# Mutating a nanobody against a PRD domain-containing protein

The target was a PRD domain-containing protein from Enterobacterales.

Target sequence, possibly a single domain of the protein: MVEQRLIILRQGGVIDQDIYDNMLDVVHDLENIWLIPVHNPQGEMALTHMASAFMRSRRGEQISPLDKIVLVKIEQSELYDQIVTIHHSLIEKFAVTLHPNEEGYLLVNLYGLMLSIEKD

Starting nanobody, numbered sequentially rather than by an antibody scheme: ELQLVESGGGLVQAGGSLTVSCAASGFTLRLYIMGWSRQAPGKERELVAYIAFGGSTNYEDTVKGRFTISRDNAKNTLYLQMNSLKPEDTAMYYCARTLNRLFELSYWGQGTQVTVSG

Backbone model:
């Protein structure tokens, strides 16, 4: 369960308590406000990554930005406006400001999560 | 050119059934939360049912078991099947597109009138 993975990160000192609390709000909102299921492998990966991205941002650590070619493909997707709207709603929960280099990866993960919700 | 066009409303006897439809254009219906709301004269608009882009559905308590929301993604059309209709179901029925369950970022159609007599 994604909540159990977040507990492990908190107990191991990988994420701080406030980041953990905010991530629980993110899980709640995705499933109950945005109606995006996250109790699956894609959700566990996306949310674990998001928690780590905020901790890196808090510590002043940075990663290489996402390849622009990948980002352009997402920007051209019919899902892009939705992804950006959801992303901004979620990151507003955090007192920590997300490093700009992290945003592309979070958008990619959200895009992948939404694509995994397919109906025939 | 985004449009939501409701149809299928009309006059029906209490206990009867009716299906209303909403044809969507300018966007892909299954990528959004789609819903039906209704507004009776002198009352506030109320959400009746919604279907999430993952296919899960939700219903207002007073219509549970009587109404069914569904969609045909190939036709880009949303449906509301209404069974066991009651006079209190009389209302203008609106199709909605939204991003979240609270319908905060909603686009609405013009509505179709359902009138239940008897």
């Amino acid at each position: 369960m994604v909540e159990q993975r977040l507990i492990i990160l908190r107990q191991g000192g990988v994420i701080d308590q406030d980041i953990y609390d905010n991530m629980l709000d993110v899980v709640h909102d995705l499933e109950n406000i945005w109606l995006i299921p996250v109790h699956n492998p894609q959700g566990e990966m996306a949310l674990t990554h998001m928690a780590s991205a905020f901790m890196r941002s808090r510590r002043g650590e940075q990663i290489s930005p996402l390849d622009k070619i990948v980002l352009v493909k997402i920007e051209q997707s019919e899902l892009y406006d939705q992804i950006v709207t959801i992303h901004h709603s979620l990151i507003e929960k955090f007192a920590v400001t997300l490093h700009p280099n992290e945003e592309g990866y979070l958008l990619v993960n959200l895009y992948g999560l939404m694509l995994s919700i397919e109906k025939d | 050119e985004l449009q939501l066009v409701e149809s299928g409303g009309g006059l029906v006897q209490a206990g009867g059934s009716l299906t209303v439809s909403c044809a969507a254009s300018g966007f892909t219906l299954r990528l959004y939360i789609m819903g039906w709301s209704r507004q009776a004269p002198g009352k506030e608009r109320e959400l009746v049912a919604y279907i999430a882009f993952g296919g899960s559905t939700n219903y207002e308590d007073t219509v549970k078991g009587r109404f069914t929301i569904s969609r045909d993604n190939a036709k880009n059309t949303l449906y509301l099947q209404m069974n066991s209709l009651k006079p209190e179901d009389t209302a203008m029925y609106y199709c909605a597109r939204t991003l979240n369950r609270l319908f905060e970022l909603s686009y609405w159609g013009q509505g179709t009138q359902v009138t239940v007599s008897g």

All structures and binding effects described here came from computation, and none was measured.

## 1. Asn100→Ser

Replacing binder Asn100 in CDR3 with serine left predicted binding about the same. Asparagine had rested against target Ile33 and Trp34, whereas the shorter serine reached only Trp34, suggesting that the contact with target Ile33 contributed little from this position. The starting nanobody remained the reference, the best design so far and the basis for the next candidate.

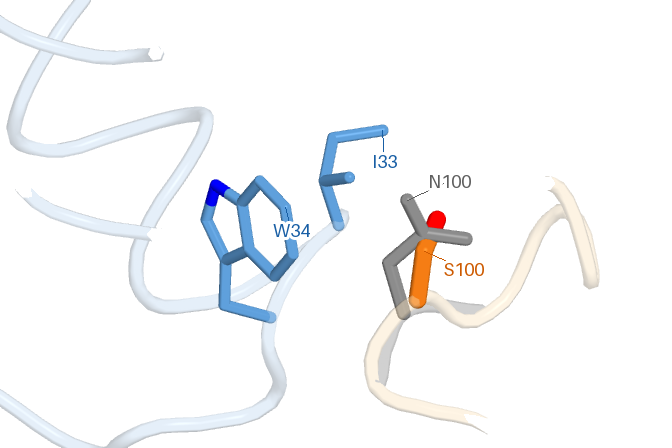
Asn100→Ser beside target Ile33 and Trp34, with the old side chain in gray, the new one in orange and target residues in blue. In every panel, a dashed line is a polar contact in that particular model; the description keeps to bonds found in a majority of the models.

## 2. Leu105→Gly

The CDR3 mutation Leu105→Gly made predicted binding stronger. Neither residue kept a persistent contact with the target, so the contacts did not explain the gain. Glycine removes bulk and allows more backbone conformations, which may have helped the loop settle. This candidate became the reference, and Gly105 was carried forward.

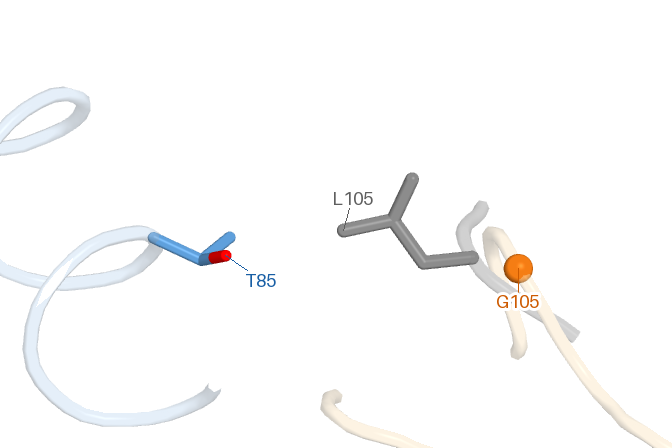
Leu105→Gly, shown with target Thr85.

## 3. Leu31→Asp

With Leu31→Asp in CDR1, predicted binding was much weaker. In the reference, leucine lay against target Glu78 and Leu79 and made a backbone hydrogen bond to target Gln82. The aspartate candidate could not be placed reliably on the target. Plausibly, it gave up nonpolar contact with Leu79 while bringing a negative charge close to that of Glu78.

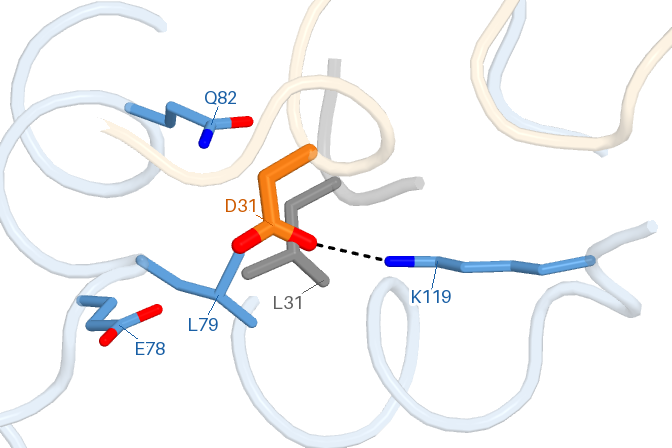
Leu31→Asp among target Glu78, Leu79, Gln82 and Lys119.

## 4. Leu31→Phe

Phenylalanine at the same binder position gave weaker predicted binding than the reference. The ring still met target Glu78 and Leu79 and also reached target Glu118, which gained a salt bridge with binder Arg30. However, the backbone hydrogen bond to target Gln82 disappeared. The bulkier side chain may have shifted the loop at a cost the added contacts could not repay, and Leu31 stayed.

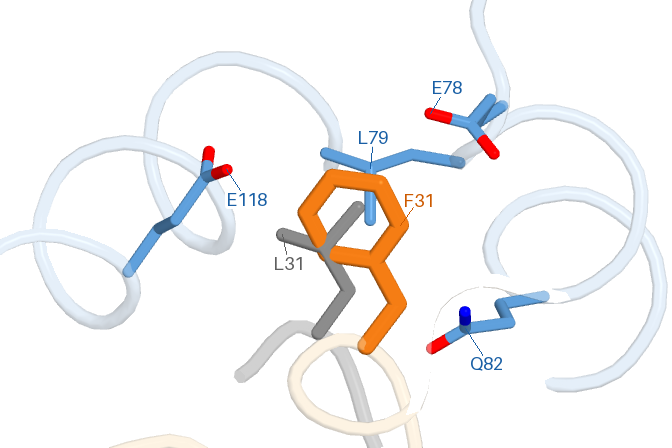
Leu31→Phe with target Glu78, Leu79, Gln82 and Glu118.

## 5. Phe27→Pro

Phe27→Pro, also in CDR1, weakened predicted binding sharply. Phenylalanine had only grazed target Glu78, yet the proline candidate had no dependable binding arrangement. So marginal a contact seemed too little to account for the loss. More likely, the ring supported the shape of CDR1, whereas proline restricts the backbone and lacks an amide hydrogen. The mutation was dropped.

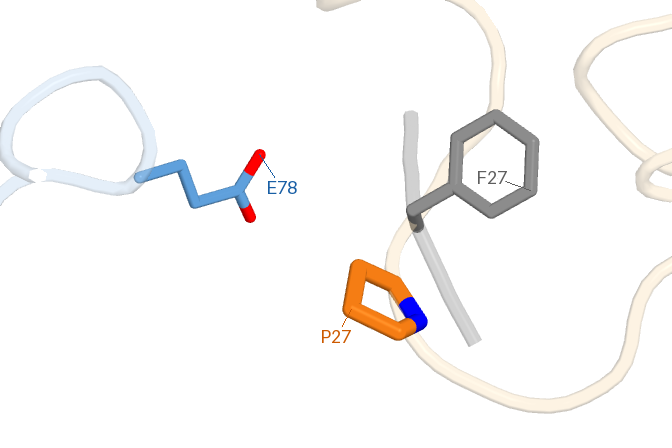
Phe27→Pro near target Glu78.

## 6. Tyr32→Phe

Changing binder Tyr32 in CDR1 to phenylalanine made no appreciable difference to predicted binding. Tyrosine had sat against target Gln82, while phenylalanine only brushed target Gln82 and Glu78. These side chains differ by a hydroxyl group, which therefore appeared dispensable. The reference kept its tyrosine.

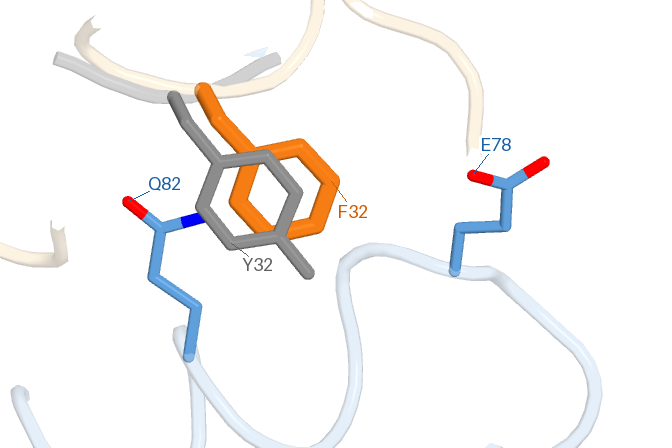
Tyr32→Phe alongside target Glu78 and Gln82.

## 7. Ile33→Arg

The candidate carrying Ile33→Arg in the binder's CDR1 had far weaker predicted binding. Isoleucine had made a hydrophobic contact with target Leu35, which binder Tyr50 and Arg101 also leaned on. With arginine, no trustworthy model of the complex emerged. A long, charged side chain probably suited this nonpolar cluster poorly, and isoleucine was retained.

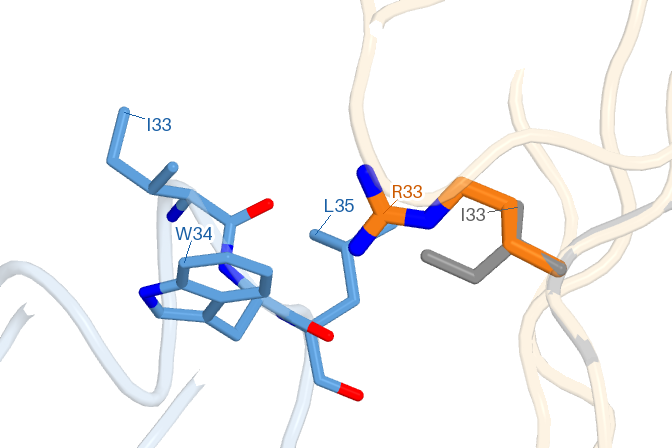
Binder Ile33→Arg, laid onto the reference pose, with target Ile33, Trp34 and Leu35.

## 8. Phe53→Leu

After Phe53→Leu in CDR2, predicted binding was essentially unchanged. The ring had spanned target Ile36, Met114 and Ile117, and leucine kept only the contact with Ile117. Since the smaller side chain did about as well, the broad hydrophobic coverage of phenylalanine apparently added little. The reference stayed as it was.

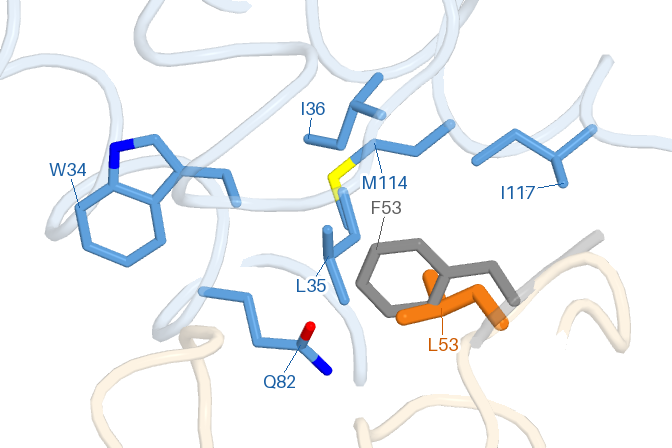
Phe53→Leu amid target Trp34, Leu35, Ile36, Gln82, Met114 and Ile117.

## 9. Leu99→Ile

Leu99→Ile in CDR3 strengthened predicted binding. Isoleucine preserved leucine's contacts with target Gln82 and Thr85 and added target Trp34. The two side chains are isomers, but isoleucine branches closer to the backbone, which may have fitted the space between these helical residues better.

Elsewhere, binder Arg30 gained a salt bridge with target Glu118. That pairing had also appeared with Leu31→Phe, so it did not guarantee a gain. The new reference carried Leu99→Ile/Leu105→Gly.

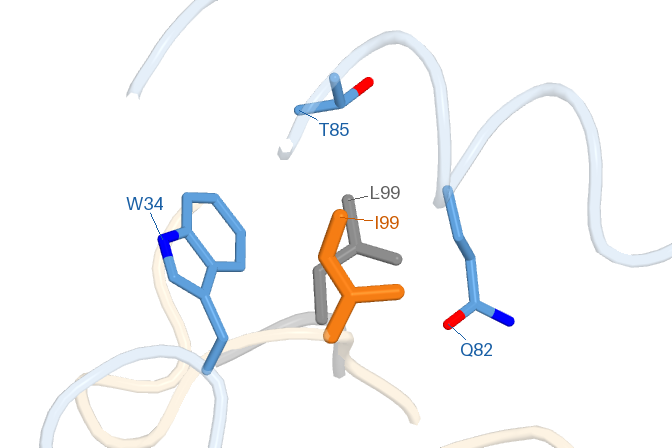
Leu99→Ile with target Trp34, Gln82 and Thr85.

## 10. Ile33→Tyr

When binder Ile33 became tyrosine, predicted binding was much weaker. Isoleucine had still been seated against target Leu35, and the tyrosine candidate found no convincing position on the target. Tyrosine is uncharged, so charge alone could not explain both this result and the one with arginine. Both are larger and more polar than isoleucine, which suggested a snug, nonpolar site. Isoleucine again stayed.

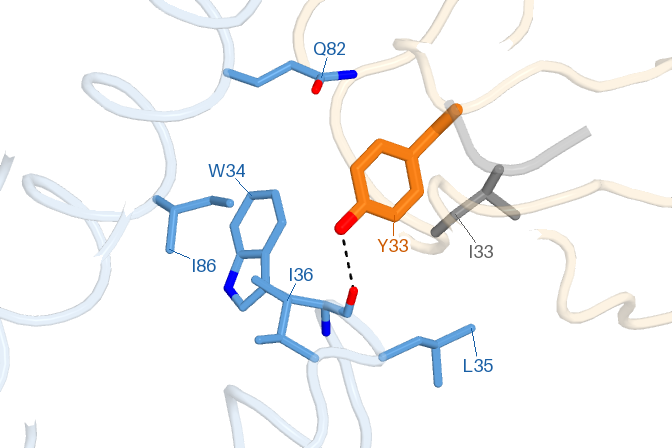
Binder Ile33→Tyr near target Trp34, Leu35, Ile36, Gln82 and Ile86.

## 11. Phe53→Arg

Putting arginine in place of binder Phe53 made predicted binding much stronger. In the current reference, the ring lay against target Leu79, Met114, Ile117 and Glu118. Arginine kept the contacts with Met114 and Ile117 and formed hydrogen bonds to target Gln82 and the backbone of target Trp34.

Arginine combines a hydrocarbon stem with a tip rich in hydrogen-bond donors. It probably covered the nonpolar surface while satisfying polar groups that neither phenylalanine nor leucine could. The reference became Phe53→Arg/Leu99→Ile/Leu105→Gly.

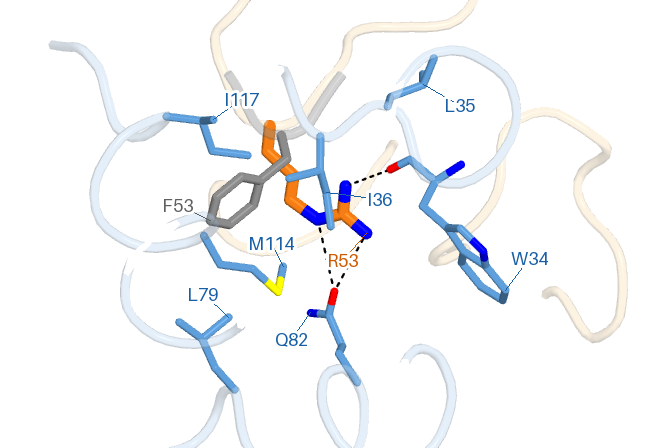
Phe53→Arg among target Trp34, Leu35, Ile36, Leu79, Gln82, Met114 and Ile117.

## 12. Arg53→Gln

Arg53→Gln at this CDR2 position led to weaker predicted binding. Glutamine held on to the hydrogen bond with the target's Trp34 backbone and the contact with target Ile117, but lost the links to target Gln82 and Met114. Polarity alone seemed insufficient to match arginine, whose greater length may have let it bridge the whole site. Arg53 was kept.

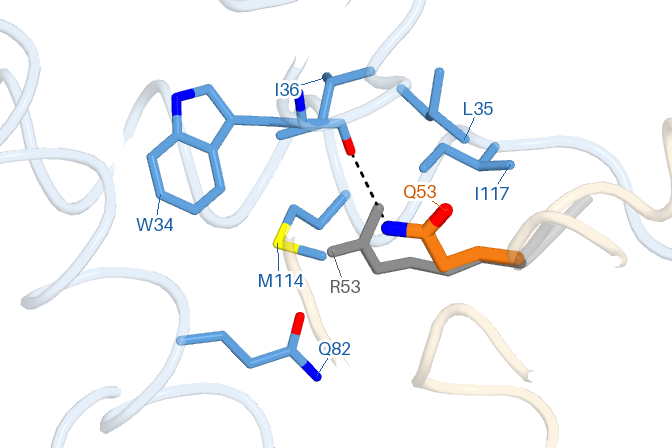
Arg53→Gln with target Trp34, Leu35, Ile36, Gln82, Met114 and Ile117.

## 13. Phe27→Gln

For Phe27→Gln in CDR1, predicted binding came out weaker. The ring's faint contact with target Glu78 vanished, and neighboring interactions changed. Binder Thr28 exchanged a hydrogen bond to Glu78 for simple packing, while binder Leu31 left Glu78 and met target Met114 and Leu115. Together with the proline result, this suggested that Phe27 positioned the loop for its neighbors, and it remained in the reference.

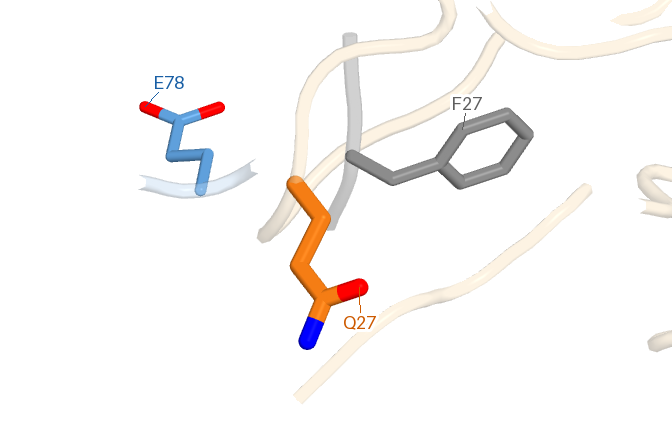
Phe27→Gln beside target Glu78.

## 14. Tyr32→Ser

Serine in place of binder Tyr32 weakened predicted binding. Where tyrosine had pressed against target Gln82, the small serine scarcely reached it. Phenylalanine had also touched Gln82 only lightly, without a penalty, so that contact was not a full explanation. The aromatic ring may have filled space or braced CDR1. The mutation was not kept.

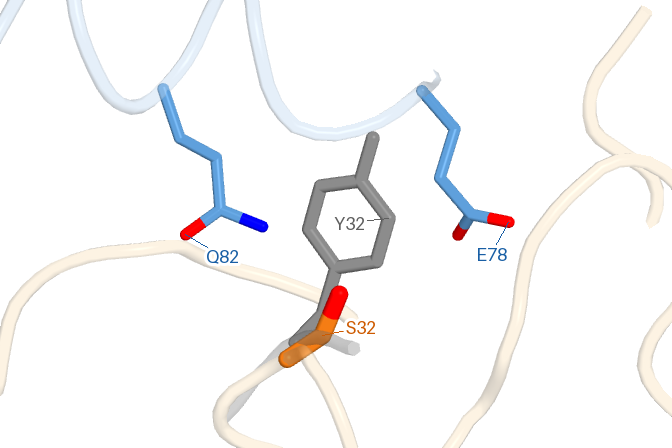
Tyr32→Ser near target Glu78 and Gln82.

## 15. Thr28→Asn

With Thr28→Asn in CDR1, predicted binding held about level. Like threonine, asparagine hydrogen-bonded to target Glu78 through both backbone and side chain, and it added some packing against that residue. Either small polar side chain appeared able to serve the glutamate, with no evident benefit from the extra contact. The reference retained Thr28.

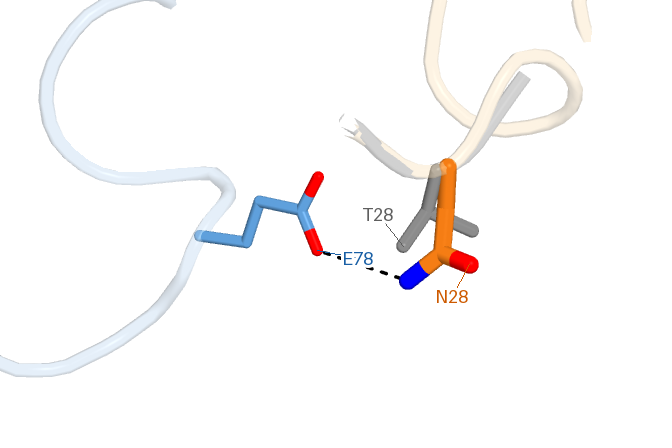
Thr28→Asn with target Glu78.

## 16. Leu102→Phe

The CDR3 mutation Leu102→Phe produced no clear change in predicted binding. Both leucine and phenylalanine merely skimmed target Ile33. The position seemed to lie at the rim of the interface, where a larger hydrophobic group found nothing more to cover. Leu102 stayed.

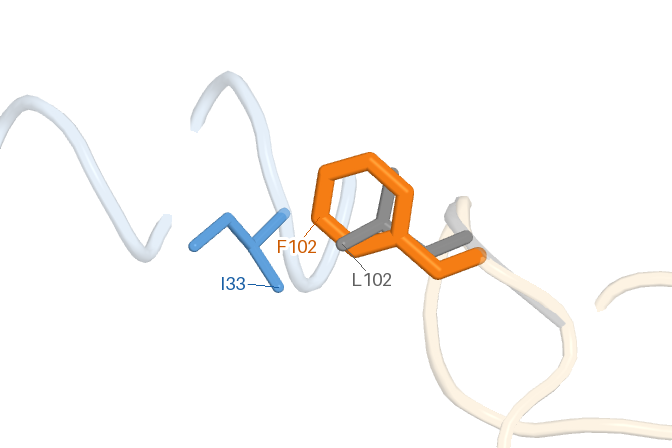
Leu102→Phe beside target Ile33.

## The resulting nanobody

The best design overall was candidate 11, carrying Phe53→Arg/Leu99→Ile/Leu105→Gly. Its predicted binding was much stronger than that of the starting nanobody, and its interface was modelled with confidence.

Final sequence: ELQLVESGGGLVQAGGSLTVSCAASGFTLRLYIMGWSRQAPGKERELVAYIARGGSTNYEDTVKGRFTISRDNAKNTLYLQMNSLKPEDTAMYYCARTINRLFEGSYWGQGTQVTVSG

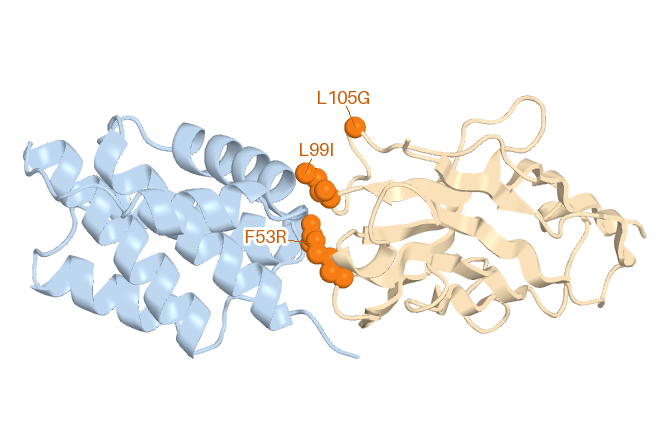
The whole final complex, with the target in pale blue, the binder in pale orange and the side chains that differ from the start as orange spheres.

## What this target wants from a binder

The predictions favored a long hydrogen-bond donor at binder position 53, where arginine linked the target's Trp34 backbone and Gln82 while lying against its Met114 and Ile117. In CDR3, they favored isoleucine at 99, against target Trp34, Gln82 and Thr85, and glycine at 105, for reasons the contacts did not reveal. Binder Arg101 hydrogen-bonded to the backbone of target Asn32 and Ile33, binder Tyr50 met target Leu35, and binder Arg30 paired with target Glu118, although none of these was tested by mutation.

In CDR1, the preference was for aliphatic side chains of moderate size at 31 and 33, facing target Leu79 and Leu35 respectively. Phenylalanine was preferred at 27 and an aromatic ring at 32, while threonine or asparagine at 28 supplied hydrogen bonds to target Glu78. Binder positions 100 and 102 tolerated the substitutions tried.

The changes to avoid, judging by predicted binding, were negative charge or added bulk at binder position 31, large polar side chains at 33, shortening Arg53 to glutamine, and removing the ring at 27 or 32, even where it made little direct contact with the target.